# Mutating a minibinder against gluconokinase

The target was gluconokinase from Pseudomonadota.

Target sequence: MSTPIVVMGVSGCGKSTLARDLANRIGRTFIEGDDCHPPANVAKMSAGISLTDDDRRPFLEKVSAALLAAEGGGVASCSALRRRYRDLIRMRCGHVLFVLPIVPYGDLVGRMLGRDHFMPASLLDSQLATLELPTPDEFAVLIDGLMDTPSQVRAVLSAVPDLGIGSLRKPDGYTDMQCSYHE

Starting binder sequence: MDFFERILKLAERVRERFPGAALVVTYKPGGRPTLYIYVSDDPEELKEELKEFFKEENIDVRVVRIN

Computed backbone of the complex, before any changes:
Amino acid sequence: MSTPIVVMGVSGCGKSTLARDLANRIGRTFIEGDDCHPPANVAKMSAGISLTDDDRRPFLEKVSAALLAAEGGGVASCSALRRRYRDLIRMRCGHVLFVLPIVPYGDLVGRMLGRDHFMPASLLDSQLATLELPTPDEFAVLIDGLMDTPSQVRAVLSAVPDLGIGSLRKPDGYTDMQCSYHE
Amino acid sequence: MDFFERILKLAERVRERFPGAALVVTYKPGGRPTLYIYVSDDPEELKEELKEFFKEENIDVRVVRIN
């Protein structure tokens, strides 16, 4: 019914945080795309083996199914670095908004060095080399990832106001009371 | 020059004059891209520079003042 949203990008760009906060703000289900990997993919990634496009197909299909199953449309975090991955999601879901937080290389490196392991600059470099930016023929919002998350959410909703139609303020878990509430 | 590379260079110039400014690009199929520029100060001077910078681009530009 409502347009599904995918927050895409490389590791460290803030896609899961933005996707979660955006979903909460507009009353939609957040989907952590990494949870959609089949066990075989998880095993490969744990062993440091790169996924092929054939490995990604069932993962992308499960993300798409979760987006469609979510009442009112879902908001997923999913790297979706190549155009053909985004095209697969659109083929399953129809009209989909992709949101890309853009973060300068130095800031991405700094975020990865902040730890909870690991710091393979080679992984970041590989993801950046893989990244195919959305083009004007796609439905997309490219957003300054150095803005704080509430500002990113407001910017997305300002740029695509139809996303907010029928939204409800979530009664819990959202950040305006985070210090007294979240711990 | 790639369209997105031109946007990134614009972002550098905008931030030199308006620290904390943020840029958002929206693509809508069948429509023209829209560039949103969020600034905390008087946007009028910025509008004239943006018109000149993007006069050859097929893009809508909107400057939004942050409260």

Every structure and binding outcome here came from computation, and none was measured in an experiment.

## The binder's first strand

Step 1 changed the binder's valine 25 to alanine and tyrosine 27 to phenylalanine, and predicted affinity sank below the baseline, at this point the starting design. Both strand positions kept their backbone hydrogen bonds, to target Leu142 and Ala140 respectively. The binder shifted, however, and its ring at 27 lost target Pro134 and Leu142 while keeping Thr135 and Pro136. Poorer burial of the ring may have explained the loss.

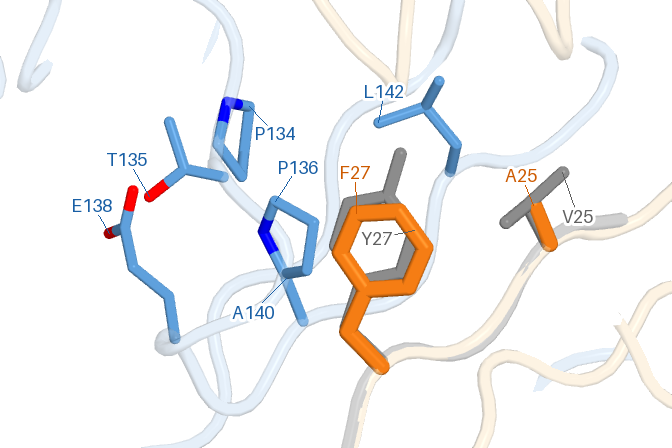
Valine 25 to alanine and tyrosine 27 to phenylalanine near target Pro134, Pro136 and Leu142, with old side chains gray, new ones orange and target residues blue. Throughout, dashed lines are the polar contacts of just the one model drawn; the text follows the consensus of the predictions, so the two can differ.

Step 2 took alanine 22 to lysine and valine 25 to aspartate, and the modelled hold was looser. Binder Ala22 had rested against target Asp144 and Met147, whereas the lysine found no lasting partner. The binder docked differently, its Asp25 touching target Pro104 and bonding to the Tyr105 backbone instead of pairing with Leu142. Charged groups are costly to bury, which may have disfavored the original arrangement.

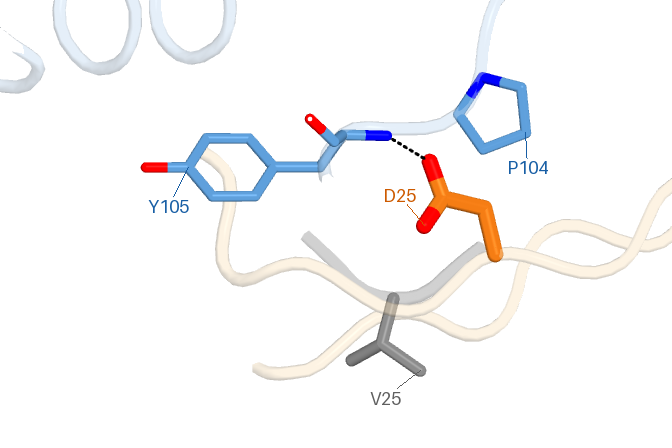
Valine 25 to aspartate beside target Pro104 and Tyr105, with the old binder overlaid on the new pose.

The step 3 mutant, valine 25 to methionine with lysine 28 to alanine, was expected to bind less avidly than the baseline. Binder Met25 still paired with target Leu142, but the shortened loop residue at 28 only grazed target Phe139, where the lysine had lain. Binder Ala22 also lost target Asp144. New contacts, including binder Leu8 with target Ile102, apparently did not compensate.

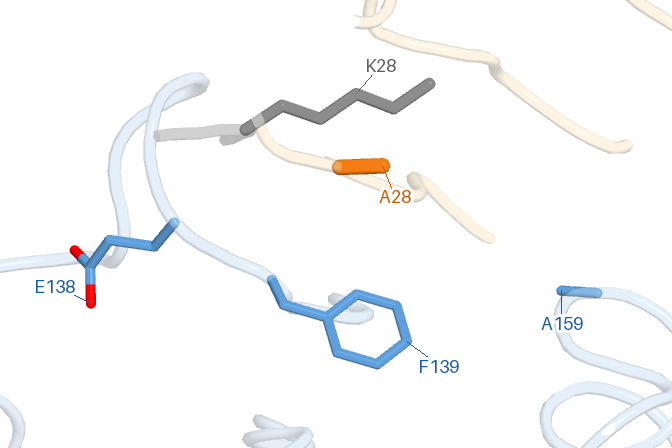
Lysine 28 to alanine near target Glu138, Phe139 and Ala159.

## The first helix and neighboring strands

When step 4 introduced phenylalanine 4 to proline and glycine 31 to lysine, predicted binding became much tighter, and this design became the baseline. In the binder's first helix, Phe4 had touched target Ile102, Leu133 and Leu142, while Pro4 met Leu133 and Thr135. The binder resettled, bringing its Phe3 onto target Pro136 and its Leu8 onto target Ile102 and Leu133. Proline is often tolerated near the start of a helix, and removing the bulky ring may have let this one seat better. Loop position 31 had no steady target contact before or after, but neither mutation was tested alone.

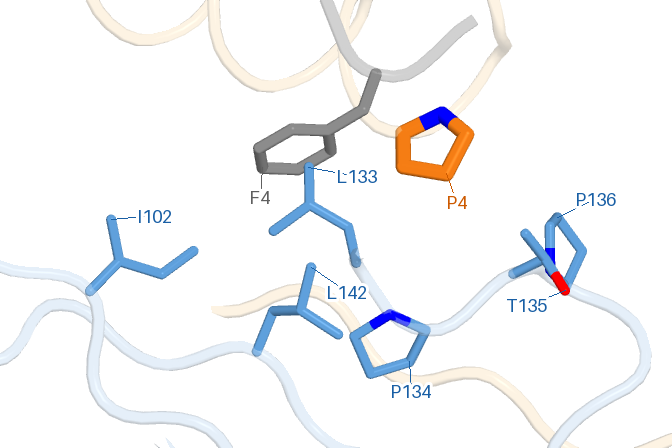
Phenylalanine 4 to proline among target Ile102, Leu133, Thr135 and Leu142.

With arginine 15 to leucine and valine 24 to isoleucine in step 5, computed affinity fell far below the new baseline. Binder Arg15, in the helix, had only brushed target Asp144, and leucine made no stable contact. On the strand, binder Ile24 kept target Ile143 and reached Ala155, which binder Tyr38 lost. Either crowding by the extra methyl group or loss of a favorable charge could have contributed.

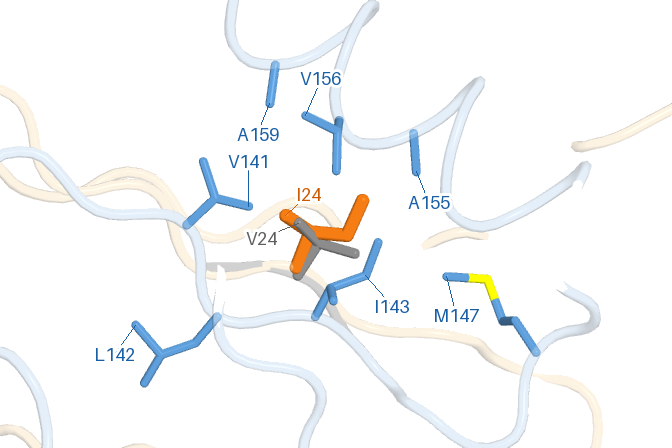
Valine 24 to isoleucine near target Ile143, Met147 and Ala155.

Step 6 combined tyrosine 27 to phenylalanine with tyrosine 38 to phenylalanine, and the predicted grip was far looser. Binder Phe27 kept the tyrosine's partners, but on the second strand Phe38 slid from target Ala155 to Ser158 and Ala159. As the binder moved, it picked up contacts with target Pro104, Met177 and Tyr181, while its Phe3, Pro4 and Leu8 lost target Pro136, Thr135 and Leu133, respectively. Unseating the helix plausibly outweighed the gains.

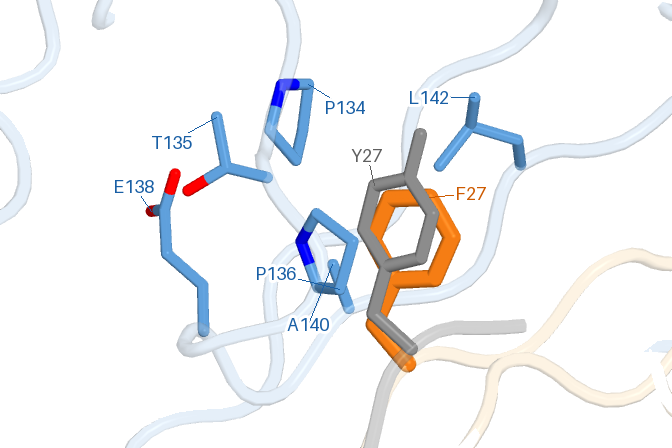
Tyrosine 27 to phenylalanine beside target Pro134, Thr135, Pro136 and Leu142.

The step 7 mutant, valine 25 to alanine with tyrosine 27 to phenylalanine, was predicted to bind more avidly than the baseline and replaced it. Both positions kept their backbone bonds, and binder Pro29 gained target Asp137. Unlike in step 1, binder Phe27 stayed against target Pro134, Thr135, Pro136 and Leu142, a largely nonpolar patch suited to a ring. The same pair had thus lost without the step 4 mutations and won with them, perhaps because the helix sat differently. It also made Phe38 the likelier culprit in step 6.

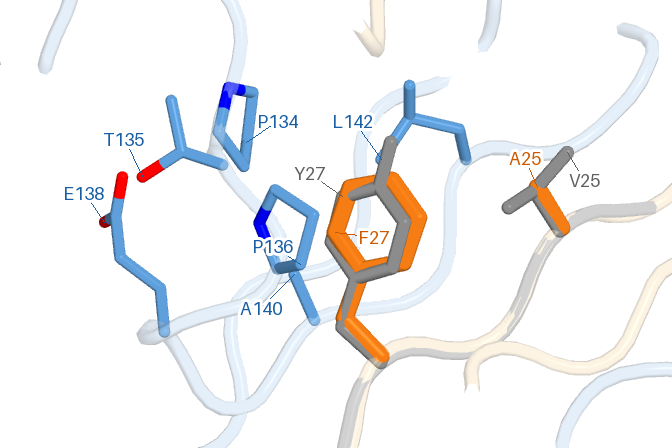
Valine 25 to alanine and tyrosine 27 to phenylalanine with target Pro134, Pro136, Ala140 and Leu142.

Introducing glutamate 12 to isoleucine and valine 24 to alanine in step 8 gave much looser predicted binding. Helix position 12 had no steady target partner in either form. Binder Ala24 still touched target Ile143, but the binder moved and its Lys28 lost a hydrogen bond that the baseline made to the backbone of target Ala159. Alanine may have filled too little space to keep the strand in place.

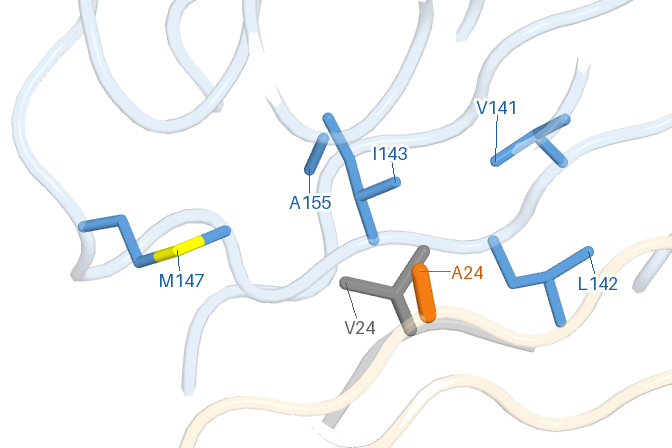
Valine 24 to alanine near target Val141, Ile143 and Ala155.

In step 9, leucine 8 to alanine with glutamate 12 to isoleucine dropped the expected affinity far below the baseline. Binder Leu8 had covered target Ile102 and Leu133, and alanine reached neither, while position 12 again stayed out of contact. Losing that hydrophobic packing was the simplest reading, though Ile12 was common to this loss and the previous one.

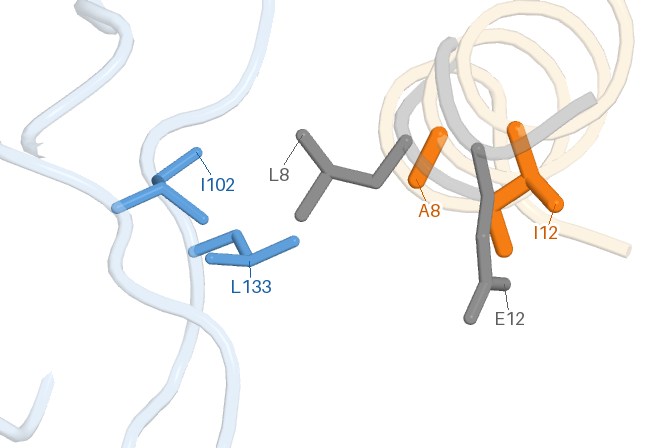
Leucine 8 to alanine and glutamate 12 to isoleucine, shown with target Ile102 and Leu133.

Step 10 changed alanine 11 to isoleucine and valine 24 to alanine, leaving a much weaker modelled hold. Helix position 11, previously without a partner, now met target Leu142 and Asp144, and binder Ala24 kept target Ile143. The shifted binder gained a contact from its Arg15 to target Leu146 and a bond from its Tyr38 to the backbone of target Ala155. However, its Thr26 and Lys28 both let go of target Ala159, which may have mattered more.

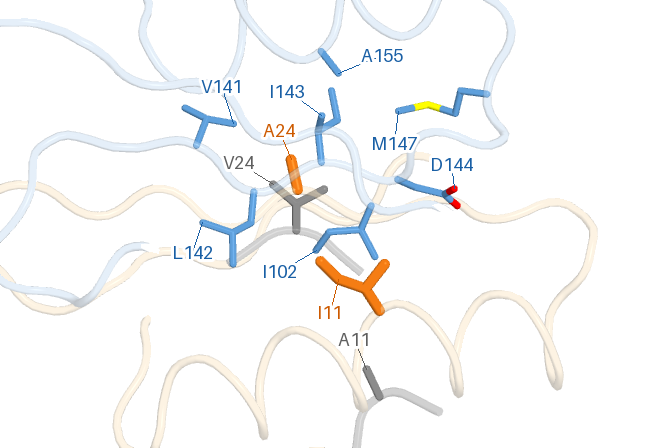
Alanine 11 to isoleucine and valine 24 to alanine near target Leu142, Ile143 and Asp144.

## The loop and the rest of the sheet

The step 11 mutant, alanine 25 to glycine with proline 29 to alanine, was expected to bind far less avidly than the baseline. Binder Ala25 had paired with target Leu142, and binder Pro29 had nestled against target Asp137, Glu138 and Phe139. The mutant could not be placed reliably, so there were no new contacts to interpret. Both mutations add backbone freedom, which may have loosened the strand and loop.

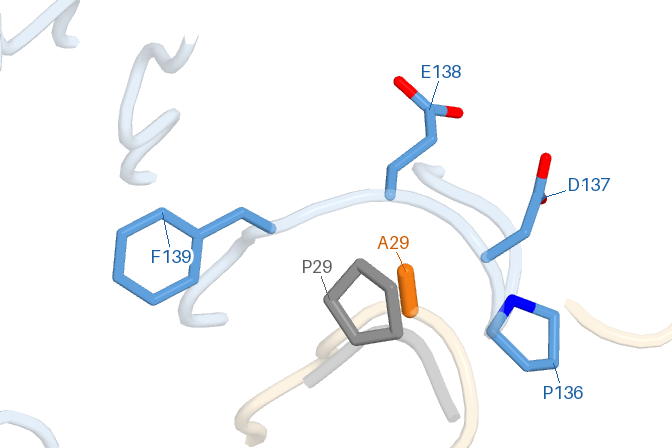
Proline 29 to alanine beside target Asp137, Glu138 and Phe139.

When step 12 brought in lysine 9 to asparagine and tyrosine 36 to phenylalanine, predicted binding held about steady, and the baseline was kept. Helix position 9 made no lasting target contact either way. On the binder's second strand, Phe36 lay against target Ala159 as the tyrosine had, suggesting that this hydroxyl contributed little.

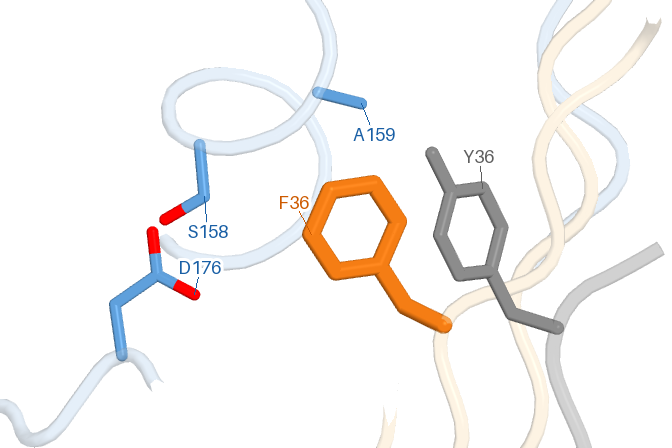
Tyrosine 36 to phenylalanine near target Ser158, Ala159 and Asp176.

With alanine 11 to isoleucine and valine 64 to isoleucine in step 13, predicted affinity ended far below the baseline. Neither original residue had a steady target partner. Binder Ile11 skimmed target Ile102, and Ile64 on the binder's third strand met target Asp176. As in step 10, binder Thr26 and Lys28 lost target Ala159, hinting that bulk at 11 disturbed the fit some distance away.

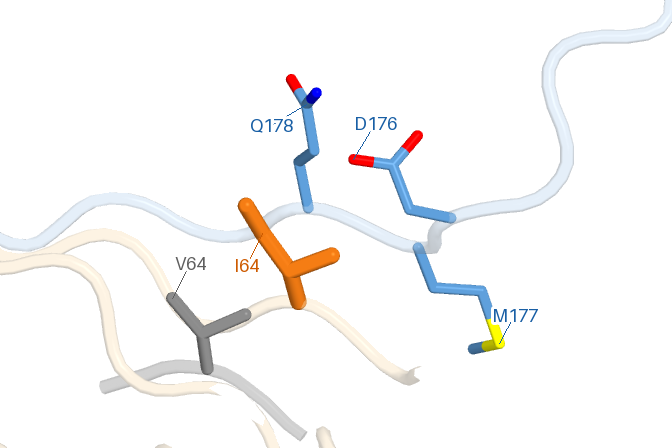
Valine 64 to isoleucine beside target Asp176, Met177 and Gln178.

## Along the paired strand and into the loop

Step 14 took leucine 23 to methionine and proline 33 to phenylalanine, and the computed hold was far looser. Binder Leu23 had shared a backbone hydrogen bond with target Asp144, whereas methionine made only glancing contact there. In the binder's loop, Phe33 gave up the proline's contact with target Pro136. The binder shifted and its Lys28 bond to target Ala159 broke, so both ends of the strand seemed to suffer.

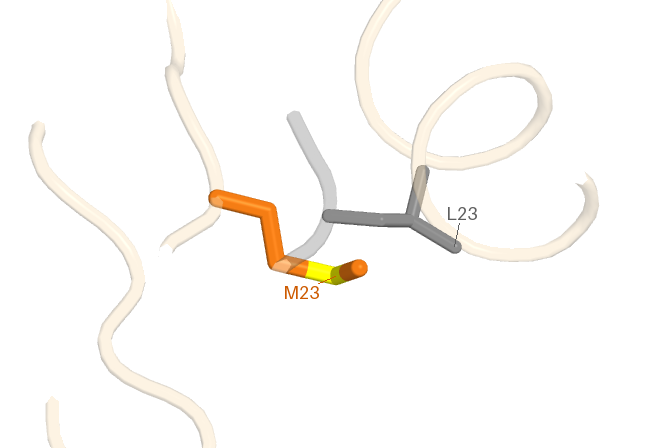
Leucine 23 to methionine, with no target residue near enough to be drawn.

The step 15 mutant, threonine 26 to leucine with phenylalanine 27 to leucine, was predicted to bind less avidly than the baseline. Binder Leu27 kept the ring's partners and the backbone bond to target Ala140. Binder Thr26 had fitted against target Val141 and Ala159, but leucine touched them only lightly, and binder Lys28 lost its bond to Ala159. Threonine, compact and branched close to the backbone, probably suited this strand position better.

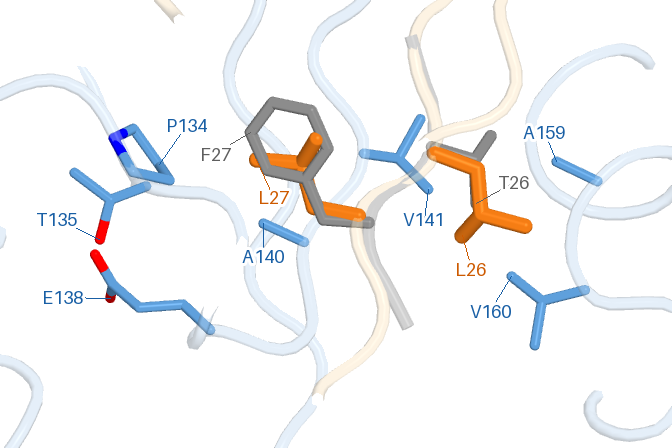
Threonine 26 to leucine and phenylalanine 27 to leucine near target Pro134, Ala140, Val141 and Ala159.

Introducing proline 29 to valine and tyrosine 36 to methionine in step 16 led to much looser modelled binding. Binder Val29 kept target Glu138 but lost Asp137 and Phe139. Binder Met36 merely brushed target Ser158, whereas the tyrosine had rested on Ala159. The rigid proline, the aromatic ring or both may have supplied a shape that the replacements lacked.

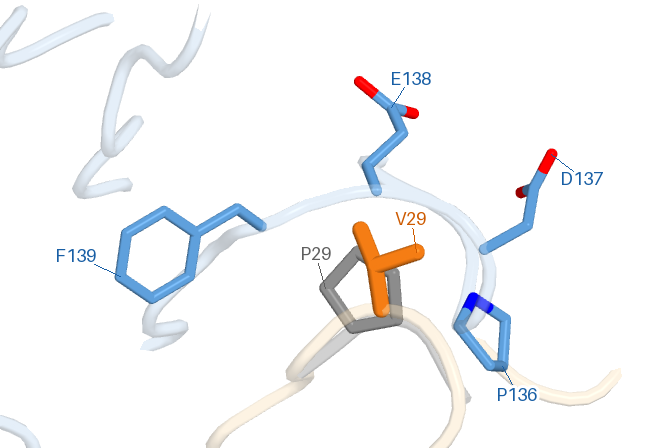
Proline 29 to valine alongside target Pro136, Asp137, Glu138 and Phe139.

In step 17, valine 24 to alanine with threonine 26 to leucine sent the expected affinity far below the baseline. Binder Ala24 stayed on target Ile143, but Leu26 again traded the threonine's close fit with target Val141 and Ala159 for faint contacts. The binder moved and its Lys28 bond was lost, consistent with the earlier variants carrying either mutation.

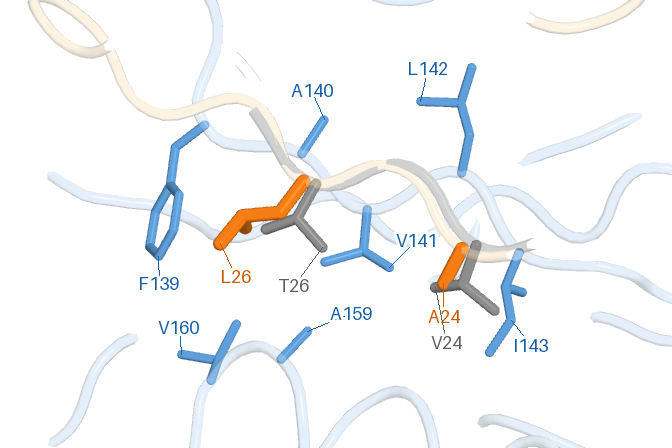
Valine 24 to alanine and threonine 26 to leucine near target Val141, Ile143 and Ala159.

Step 18 changed leucine 23 to tyrosine and alanine 25 to serine, and the predicted hold was much weaker. The backbone bonds to target Asp144 and Leu142 survived, the new tyrosine leaned on Asp144, and binder Lys51 reached target Tyr181. Yet the binder shifted, and its Thr26 and Lys28 came away from target Ala159. Strand pairing alone was apparently not enough.

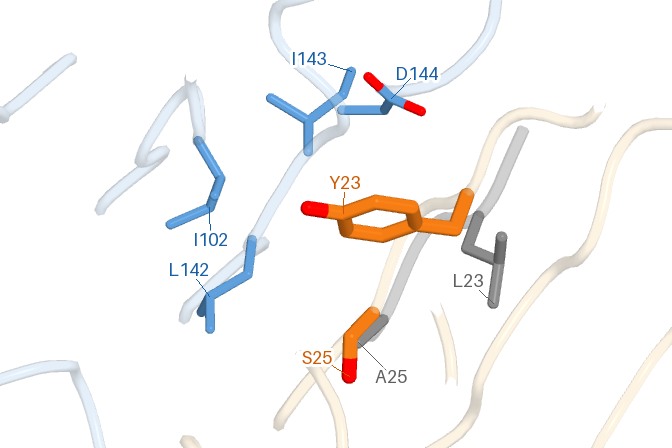
Leucine 23 to tyrosine and alanine 25 to serine near target Ile102, Leu142 and Asp144, with the old binder overlaid on the new pose.

## The interface as a whole

The best design came from step 7 and carried phenylalanine 4 to proline, valine 25 to alanine, tyrosine 27 to phenylalanine and glycine 31 to lysine. It was predicted to bind far better than the start, with a confidently modelled interface.

Final binder sequence: MDFPERILKLAERVRERFPGAALVATFKPGKRPTLYIYVSDDPEELKEELKEFFKEENIDVRVVRIN

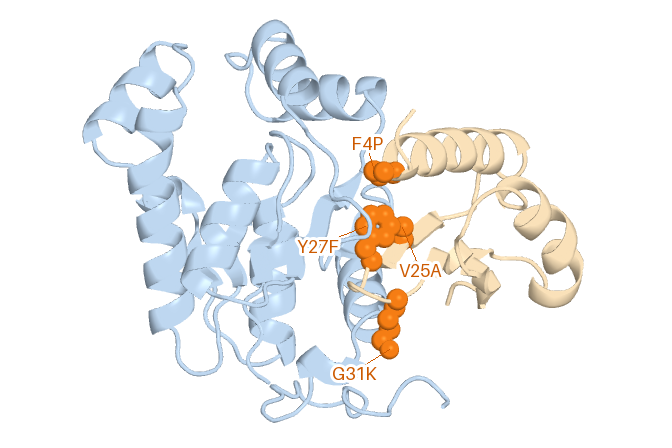
The final complex, with the target pale blue, the binder pale orange and side chains that differ from the start as orange spheres.

The predictions favored a binder strand whose positions 23, 25 and 27 paired through the backbone with target Asp144, Leu142 and Ala140. The preferred side chains were leucine at 23, valine at 24 against target Ile143, alanine at 25, compact threonine at 26, and phenylalanine at 27 against target Pro134 to Pro136. Ala25 and Phe27 helped as a pair, and only once Pro4 and Lys31 were present.

Around that strand, the models favored binder Pro4 and hydrophobic Leu8 near target Leu133, small Ala11, and rigid Pro29 and Pro33 against the target's loop. Binder Thr26 and Lys28 held target Ala159, and the Lys28 bond was missing from many weaker variants. Either tyrosine or phenylalanine served at binder position 36, while tyrosine looked safer at 38.

The predictions argued against charges at binder positions 22 and 25, bulk at 11, shortening 8, resizing 24, leucine at 26, and replacing the loop prolines. Because mutations always came in pairs, these single-position preferences remained inferences.